# Designing a nanobody against CopC

The target is the methionine-rich copper-binding protein CopC from Sphingomonadaceae.

Target sequence: MRSLISALATTTLIVAAPALAHPKLLASTPAANATVKPLAKVELSFSEALVARLSTAQLVMTGMPGMADHPAMPMQGRVAIGPDGKSLVVTFARPLAAGSYRLSYQVVSADTHKVEGAIEFKVR

Starting nanobody, numbered sequentially along the chain: DVQLQESGGGLVQAGGSLRLSCAASGSILSFLAIGWWRQAPGKEREFVARIMNSTKIELADSVKGRFTISIDSAENTLALQMNRLKPEDTAVYYCFAFDGRPYWGQGTQVTVSS

Predicted complex (target, then binder):
Amino acid sequence: MRSLISALATTTLIVAAPALAHPKLLASTPAANATVKPLAKVELSFSEALVARLSTAQLVMTGMPGMADHPAMPMQGRVAIGPDGKSLVVTFARPLAAGSYRLSYQVVSADTHKVEGAIEFKVR
Amino acid sequence: DVQLQESGGGLVQAGGSLRLSCAASGSILSFLAIGWWRQAPGKEREFVARIMNSTKIELADSVKGRFTISIDSAENTLALQMNRLKPEDTAVYYCFAFDGRPYWGQGTQVTVSS
């Protein structure tokens, strides 16, 4: 019987397709620990597709020149998934002011794994 | 273009009170943060108090229990009520607002004499 059997099954192992258990941050713009000119967009690229409804980020200004004891200041931005489905994009109405920043993210991959992390950068 | 103008500074004896006001040229309720920083001679500006998103109040530890921050939406002003003032509170007090960009007032001098 030629059930098709099967054979195909073979393909199989394909499978082998790595159960890459969780998304991994591959790159960011700005790069972690970079000092950059004012920008209105922060982008994080991940190894796997992200679930938009379950993925988010928060940007906080952690310091400004000439200020001591600066309590963290949350920055209002719009979070979206990029066209490739694998990037988290945060946009702001105006370029970020000079200062120190921390972007915290919580992303969920299509295979349901959650990863949290952060990058830091400065704007001069 | 946001302009901030402080008023209410002056000389007061230790233990006394002062009320600072900050008038804003735009709607004060539209800022992500609005508050007060201060700068004593020879020091950097330091945080005193702020209101986040018009509702969340944060105070520096050194002023908790003595200072109260509030918004008067009818007058479009930010206030700082300073009670039980100490000589260590002597500084120029700056109104600060933030809507994605920082805005600073010119400052008002508060001097607390012993």

Every structure and binding outcome here is a computed prediction, and nothing has been measured.

## Glu58→Phe + Gly100→Val

In a word, the prediction for Glu58→Phe + Gly100→Val is worse. The swaps add hydrophobic bulk to the binder's CDR2 and CDR3, but neither the starting nanobody nor this variant settles into a reliable pose, so contacts cannot explain the drop. The starting sequence remains the working design.

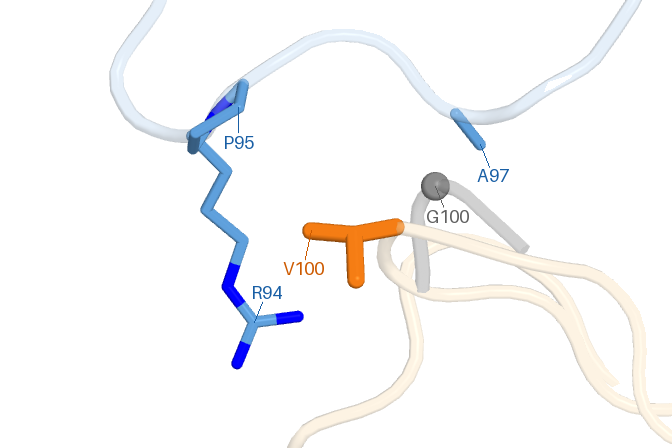
Gly100→Val near target Arg94, Pro95 and Ala97, with the old binder laid onto the new pose (old side chain gray, new one orange, target residues blue). Each close-up shows one of several predicted models, with close polar atoms joined by dashes; the description keeps to bonds found in a majority of the models.

## Asp99→Glu + Arg101→His

The Asp99→Glu + Arg101→His variant will presumably bind on par with the working design. In CDR3, one swap lengthens an acid and the other replaces a positive charge with a mostly neutral ring. The placement stays uncertain, and neither is kept.

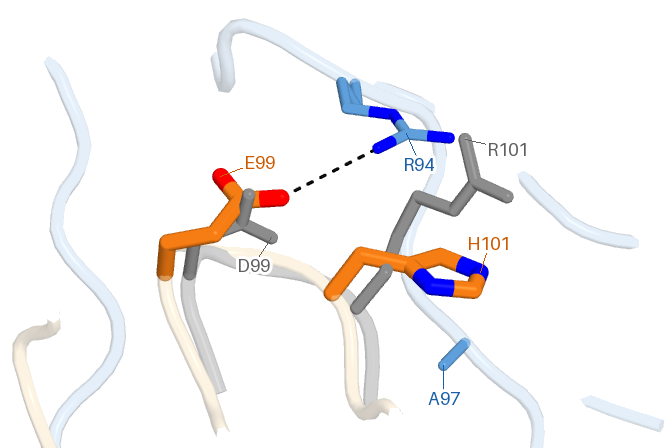
Arg101→His and Asp99→Glu, with target Arg94 and Ala97.

## Arg101→Phe

When Arg101→Phe is applied, predicted binding stays about the same. Trading this CDR3 charge for an aromatic ring does not by itself give the binder a dependable pose, so the working design is unchanged.

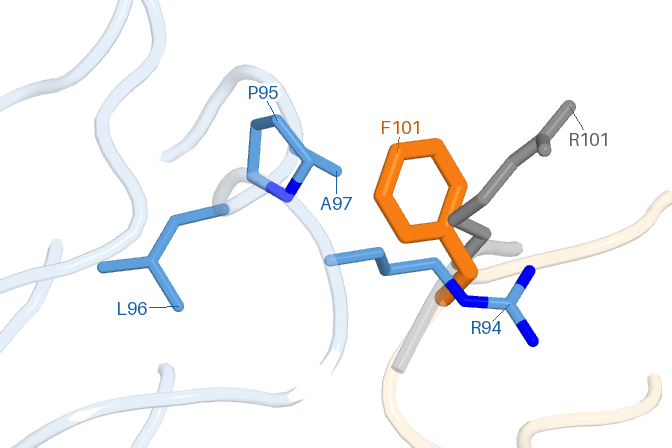
Arg101→Phe, with target Arg94, Pro95, Leu96 and Ala97.

## Ala33→Thr + Glu58→Asp + Arg101→Phe

With Ala33→Thr + Glu58→Asp + Arg101→Phe, the predicted interface is better than the working design's. We now have a pose to read, in which binder Phe101 lies against target Arg94 and Ala97. A ring suits that spot, since it can rest along an arginine side chain without the repulsion a second arginine would bring.

Yet Phe101 alone made no real difference, so one or both of the other swaps apparently matter. Neither Thr33 in CDR1 nor Asp58 in CDR2 touches the target consistently, which leaves their role unexplained. All three go into the working design.

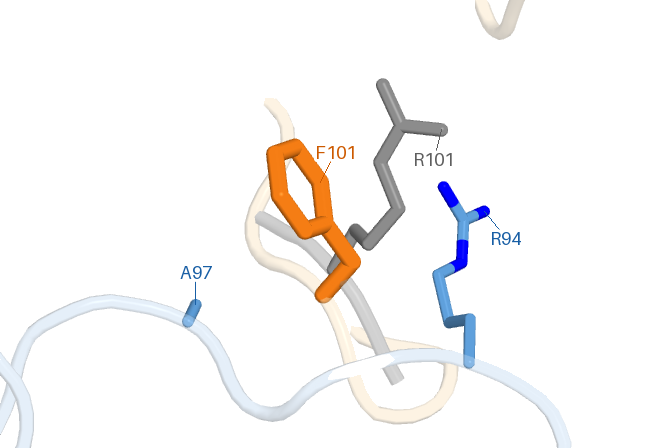
Arg101→Phe, with target Arg94 and Ala97.

## Arg50→Phe

Arg50→Phe appears highly beneficial to predicted binding. In CDR2, the arginine lay against target Pro71 and hydrogen-bonded to the backbone of Ala72. Phenylalanine gives up that bond but contacts His70, Pro71 and Met73, in the target's methionine-rich loop. I infer that this largely nonpolar patch is better covered by a flat ring than by a charged group.

The neighbors adjust too. Binder Trp37 moves from target Pro71 and Met73 to Met64 and His70, binder Leu32 picks up target Pro74, and binder Glu44 leaves target Gly66. Phe50 is carried forward.

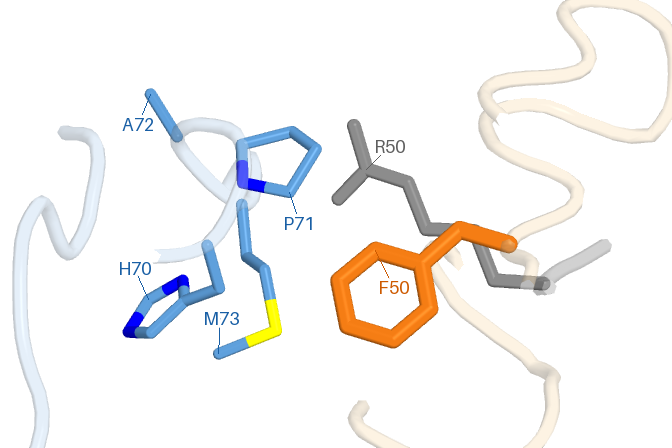
Arg50→Phe, with target His70, Pro71, Ala72 and Met73.

## Phe50→Ser + Phe96→Val

Summed up briefly, the forecast for Phe50→Ser + Phe96→Val is far worse. Binder Phe50 covered target His70, Pro71 and Met73, while Phe96 in CDR3 sat against Met64 and Met73. With both rings replaced by small side chains, no reliable pose remains. Lost packing around Met73 is a plausible cause, though we cannot divide the blame. Both phenylalanines stay.

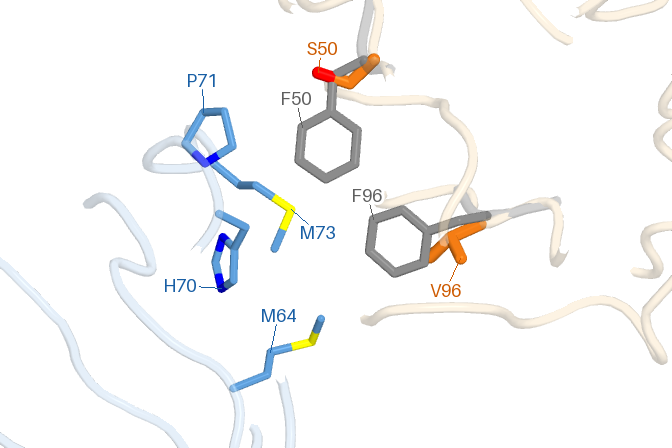
Phe50→Ser and Phe96→Val, laid onto the earlier design's pose, with target Met64, His70, Pro71 and Met73.

## Met52→Gln + Phe98→Ile

The Met52→Gln + Phe98→Ile variant is expected to bind more strongly than the working design. In CDR2, Met52 rested on target Pro74, whereas Gln52 hydrogen-bonds to the backbone of Ala72, the partner that binder Arg50 once had. In CDR3, Ile98 meets the same target residues as the phenylalanine did: Met61 on a strand, and Met73 and Met75 in the loop.

Binder Asp99 also gains a backbone-to-backbone hydrogen bond with target Gln76, and binder Pro102 reaches target Ala97. The smaller isoleucine may let CDR3 seat more closely, but the glutamine could equally account for the gain. Both join the working design.

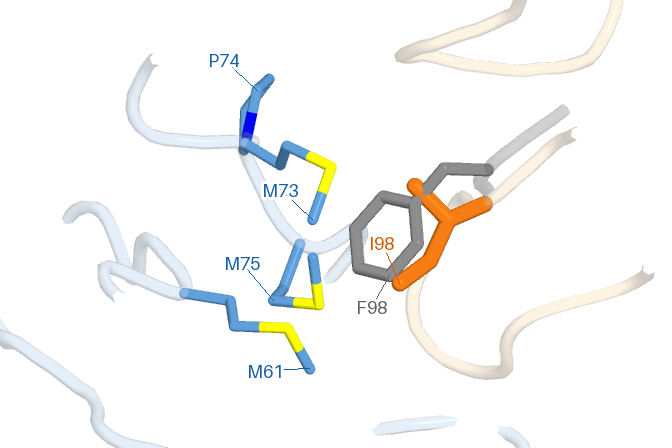
Phe98→Ile, with target Met61, Met73, Pro74 and Met75.

## Pro102→Tyr

When Pro102→Tyr is applied, the modelled grip on the target weakens sharply. This CDR3 proline sat against target Met64 and Ala97. Tyrosine keeps both and adds Met61, but binder Ile98 loses target Met73. Perhaps the larger ring crowds its neighbor, or CDR3 needs proline's backbone restraint to hold its shape. Reaching more of the target is evidently no guarantee of a better fit, and Pro102 stays.

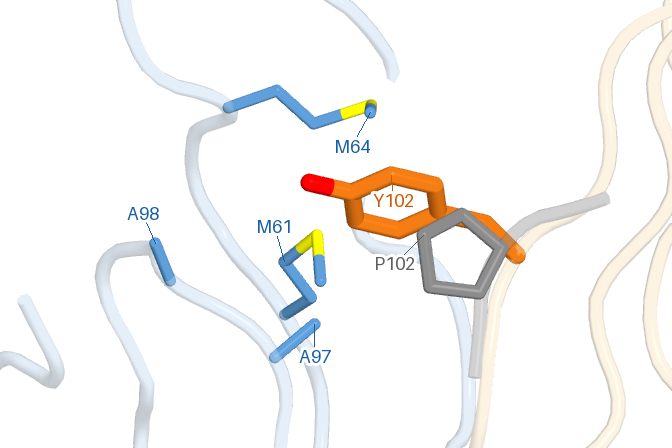
Pro102→Tyr, with target Met61, Met64, Ala97 and Ala98.

## Gln52→Met + Pro102→Tyr

The interface with Gln52→Met + Pro102→Tyr is predicted to be far poorer than the working design's. Met52 cannot make the glutamine's hydrogen bond to target Ala72, and only grazes Pro71, Ala72 and Pro74. Tyr102 again contacts target Met61, Met64 and Ala97, now with a hydrogen bond to the backbone of Ala98, and binder Phe101 picks up target Ala97.

Those additions do not compensate. Since the tyrosine was costly alone, this step says little about position 52. Neither swap is kept.

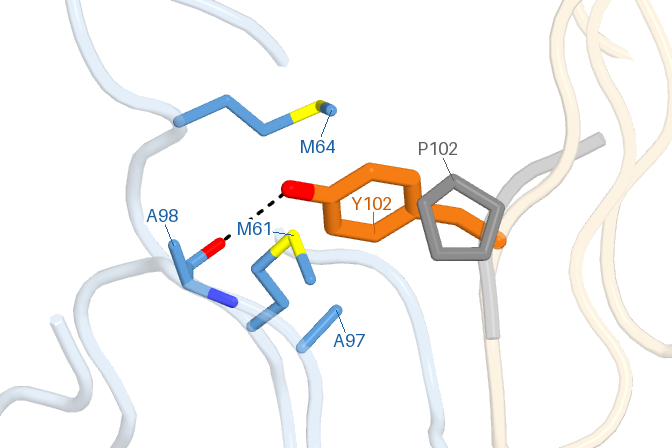
Pro102→Tyr, with target Met61, Met64, Ala97 and Ala98.

## Gln52→Phe + Asp99→Lys

Gln52→Phe + Asp99→Lys appears severely detrimental to computed binding. The binder loses its defined placement, along with the hydrogen bonds these positions made to target Ala72 and Gln76. Phenylalanine has no polar group to offer Ala72. Lysine could in principle keep the backbone bond to Gln76, but it reverses a charge in a loop that approaches target Arg94. Either could be responsible, and both are dropped.

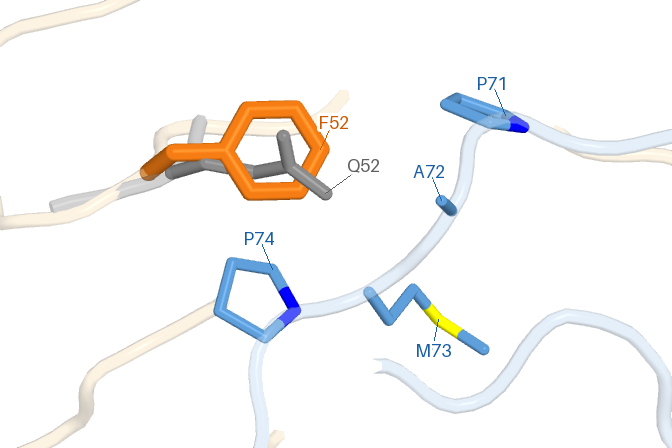
Gln52→Phe, with target Pro71, Ala72, Met73 and Pro74.

## Phe96→Val + Ile98→Phe + Asp99→Asn

My short verdict on Phe96→Val + Ile98→Phe + Asp99→Asn is that it models far worse. Val96 makes no consistent contact where the ring reached target Met64 and Met73. Phe98 keeps only Met73 of the isoleucine's three methionines, and Asn99 merely brushes Gln76 in place of the backbone bond.

Binder Trp37 also loses target Met64 and binder Pro102 loses target Ala97, while binder Glu44 gains a hydrogen bond to the backbone of target Ala68. CDR3 seems to have loosened across the methionine surface, though no single swap can be blamed. The working design stands.

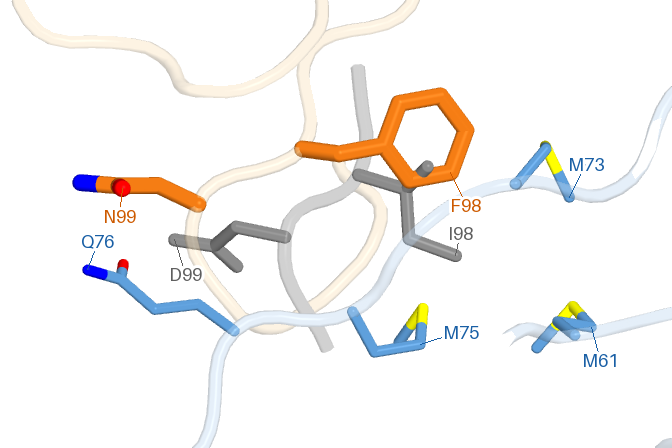
Ile98→Phe and Asp99→Asn, with target Met61, Met73, Met75 and Gln76.

## Phe96→Ile + Phe101→Thr

The Phe96→Ile + Phe101→Thr variant will presumably bind much more weakly than the working design. It removes the rings that lay against target Met64 and Met73 and against Arg94, and no trustworthy pose emerges. Isoleucine is hydrophobic but may lack the reach and flat face that suit these methionines. That would fit the valine variants too, although position 96 never changes alone. We keep both rings.

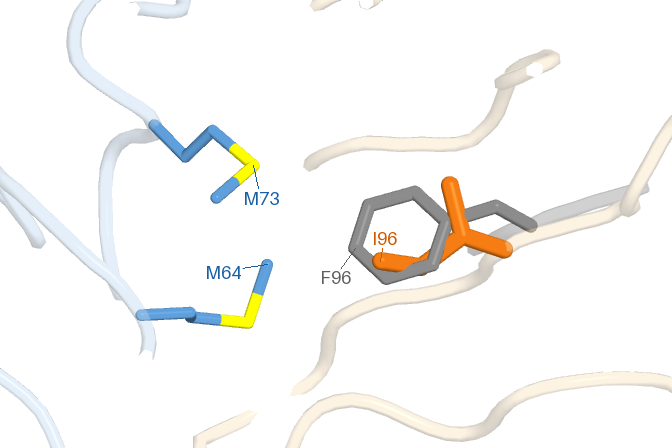
Phe96→Ile, with target Met64 and Met73.

## Phe101→Ser

With Phe101→Ser applied, predicted binding weakens. Serine scarcely reaches target Arg94, where the phenylalanine made a packing contact. As a single swap, this is good evidence that the ring contributes in the present pose, even though it did little by itself in the starting nanobody. Phe101 stays.

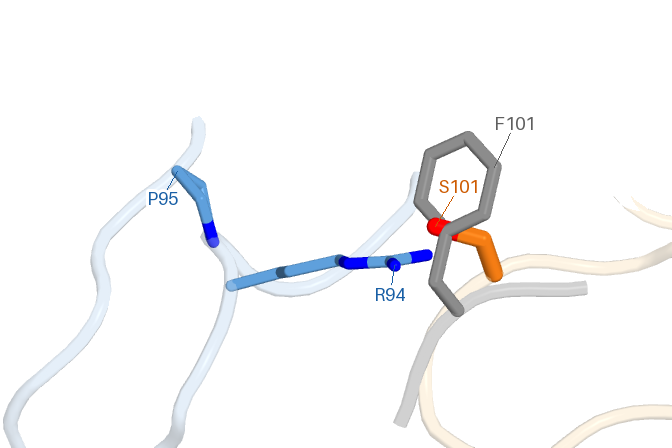
Phe101→Ser, with target Arg94 and Pro95.

## Ile98→Phe + Pro102→Met + Tyr103→Trp

For Ile98→Phe + Pro102→Met + Tyr103→Trp, the modelled interface is poorer than the working design's. Phe98 still contacts target Met61, Met73 and Met75, but Met102 keeps only Met64 and loses Ala97. Trp103 lies against target Arg94 without the hydrogen bond the tyrosine made, and binder Asp99 loses its backbone bond to target Gln76.

Three larger CDR3 side chains thus preserve much of the packing while shedding two polar links, which may explain the drop. None is retained.

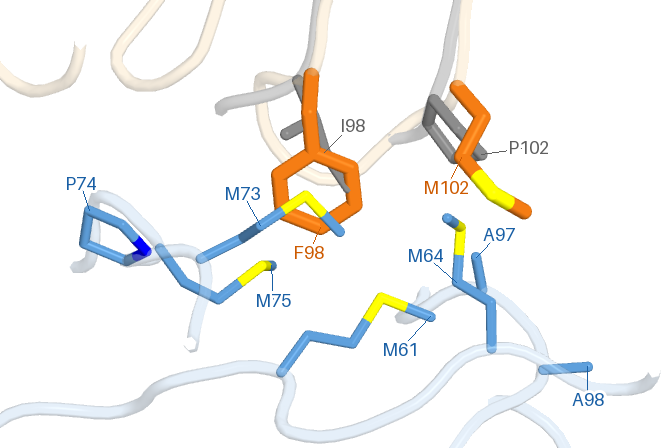
Ile98→Phe and Pro102→Met, with target Met61, Met64, Met73, Pro74, Met75, Ala97 and Ala98.

## Gln52→Met + Thr55→Gly + Pro102→Tyr

Gln52→Met + Thr55→Gly + Pro102→Tyr appears very damaging to predicted binding. Binder Thr55 had no consistent target contact, and the other two swaps already fared badly together, though they kept a pose. With the glycine added, the placement becomes uncertain. Extra flexibility in CDR2 might be why, but contacts cannot tell us. The working design is unchanged.

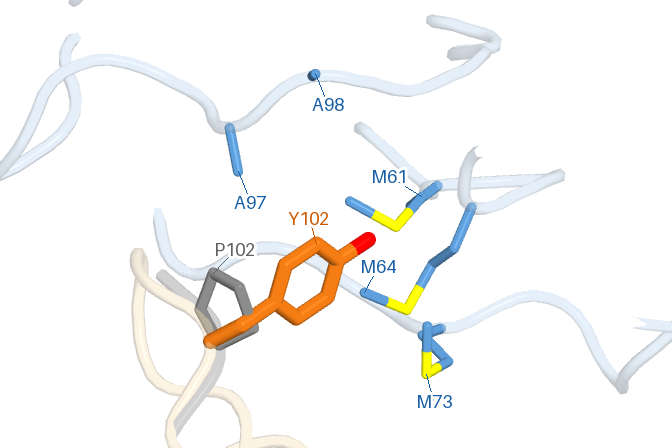
Pro102→Tyr, laid onto the earlier design's pose, with target Met61, Met64, Met73, Ala97 and Ala98.

## Leu32→Ile + Gly100→Leu + Pro102→Val

Put briefly, Leu32→Ile + Gly100→Leu + Pro102→Val is predicted to be far worse. Leu32 in CDR1 lay along target Pro74, Met75 and Gln76. Binder Gly100 only skimmed target Met75, Leu96 and Ala97, and Pro102 contacted Met64 and Ala97.

The variant has no reliable pose to inspect. Replacing both a glycine and a proline could reshape CDR3, and isoleucine's earlier branch could fit less well at position 32, but these effects cannot be separated. All three are set aside.

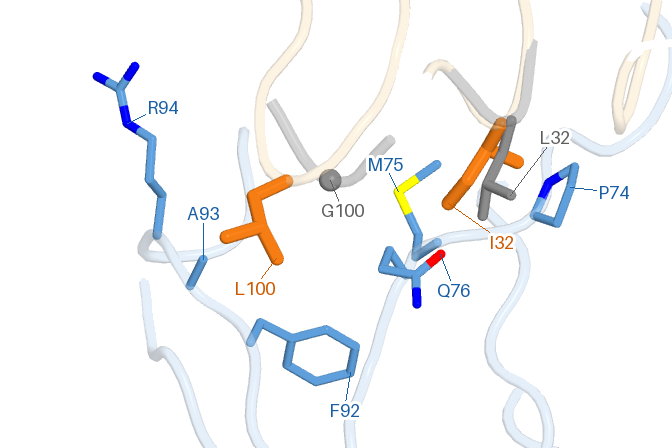
Gly100→Leu and Leu32→Ile, laid onto the earlier design's pose, with target Pro74, Met75, Gln76, Phe92, Ala93 and Arg94.

## Phe50→Met + Asp58→Ala + Phe101→Leu

The Phe50→Met + Asp58→Ala + Phe101→Leu variant should, by prediction, bind far more weakly. In the working design, Phe50 contacts target Pro71 and Met73, Asp58 also rests on Pro71, and Phe101 lies against Arg94. The replacements are all nonpolar, yet the pose is no longer well defined. This suggests that shape matters as well as hydrophobicity, without showing which swap costs most. None is kept.

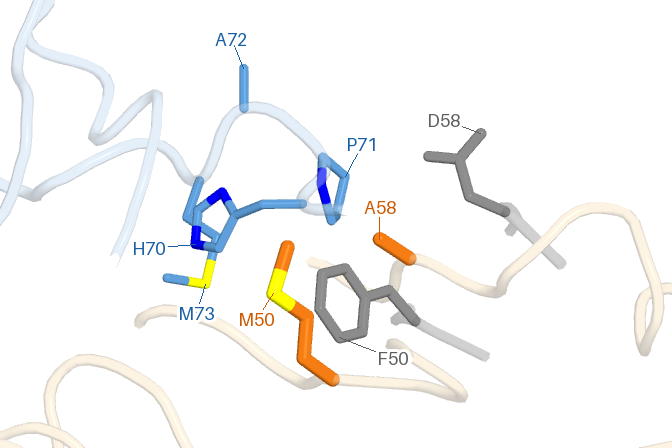
Phe50→Met and Asp58→Ala, with target His70, Pro71, Ala72 and Met73.

## Ile98→Lys + Tyr103→Arg

When Ile98→Lys + Tyr103→Arg is applied, computed binding weakens greatly. Lys98 still contacts target Met61 and Met73, but loses Met75 and brings a charge to a nonpolar patch. Arg103 replaces the hydrogen bond to target Arg94 with a positive charge close to it.

Binder Asp99 loses its bond to target Gln76, and target Ala97 is now touched by binder Phe101 instead of Pro102. Both new charges look poorly placed, and the working design stays as it is.

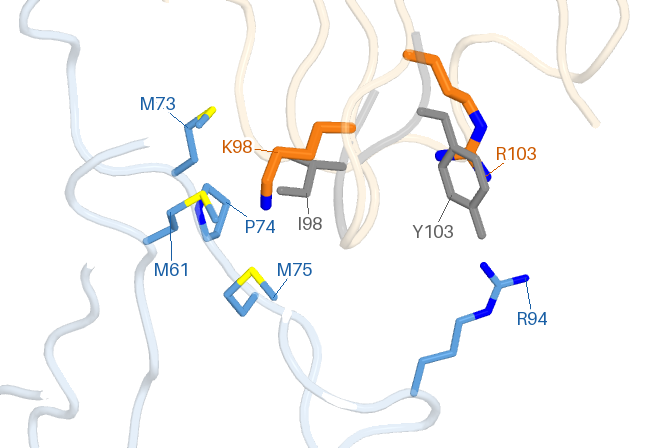
Ile98→Lys and Tyr103→Arg, with target Met61, Met73, Pro74, Met75 and Arg94.

## The final design and what CopC asks of a binder

The best design carries Ala33→Thr + Arg50→Phe + Met52→Gln + Glu58→Asp + Phe98→Ile + Arg101→Phe. It is predicted to bind far better than the start, with a confidently modelled interface.

Final sequence: DVQLQESGGGLVQAGGSLRLSCAASGSILSFLTIGWWRQAPGKEREFVAFIQNSTKIDLADSVKGRFTISIDSAENTLALQMNRLKPEDTAVYYCFAIDGFPYWGQGTQVTVSS

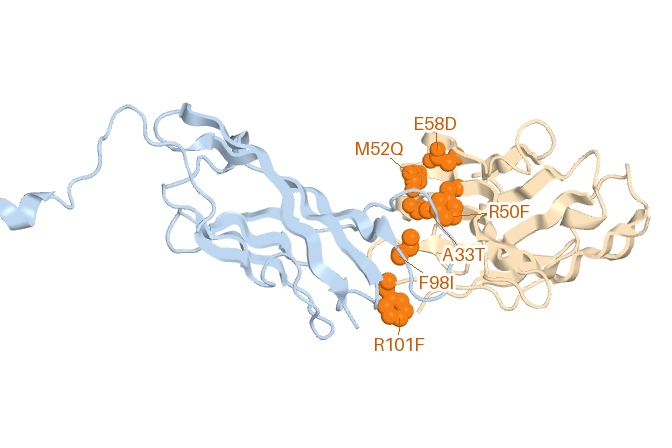
The whole final complex, with the target pale blue, the binder pale orange and side chains that differ from the start as orange spheres.

The predictions favor broad, mostly nonpolar coverage of the target's Met61 and its loop from Met64 to Gln76. Target Met73 is central, contacted by binder Thr33, Phe50, Phe96 and Ile98. The clearest single gain comes from an aromatic ring at binder position 50. Combined swaps also point, less firmly, to phenylalanine at 96 and a compact hydrophobe at 98. Binder Leu32 and Asp58 extend the coverage, and framework residues Trp37, Glu44, Arg45, Phe47 and Trp104 meet the stretch from target Met64 to Pro71.

Around that packing, the favored design makes hydrogen bonds to the target's backbone, from binder Gln52 to Ala72, Arg45 to Ala68 and Asp99 to Gln76. It meets target Arg94 with the ring of Phe101, a hydrogen bond from Tyr103 and a salt bridge from Asp1, and it keeps proline at 102 against target Met64 and Ala97.

The predictions argue most directly against tyrosine at binder position 102 and serine at 101. With less certainty, they discourage replacing the rings at 50 and 96, losing the backbone hydrogen bonds, and placing positive charge among the target's methionines or beside its Arg94.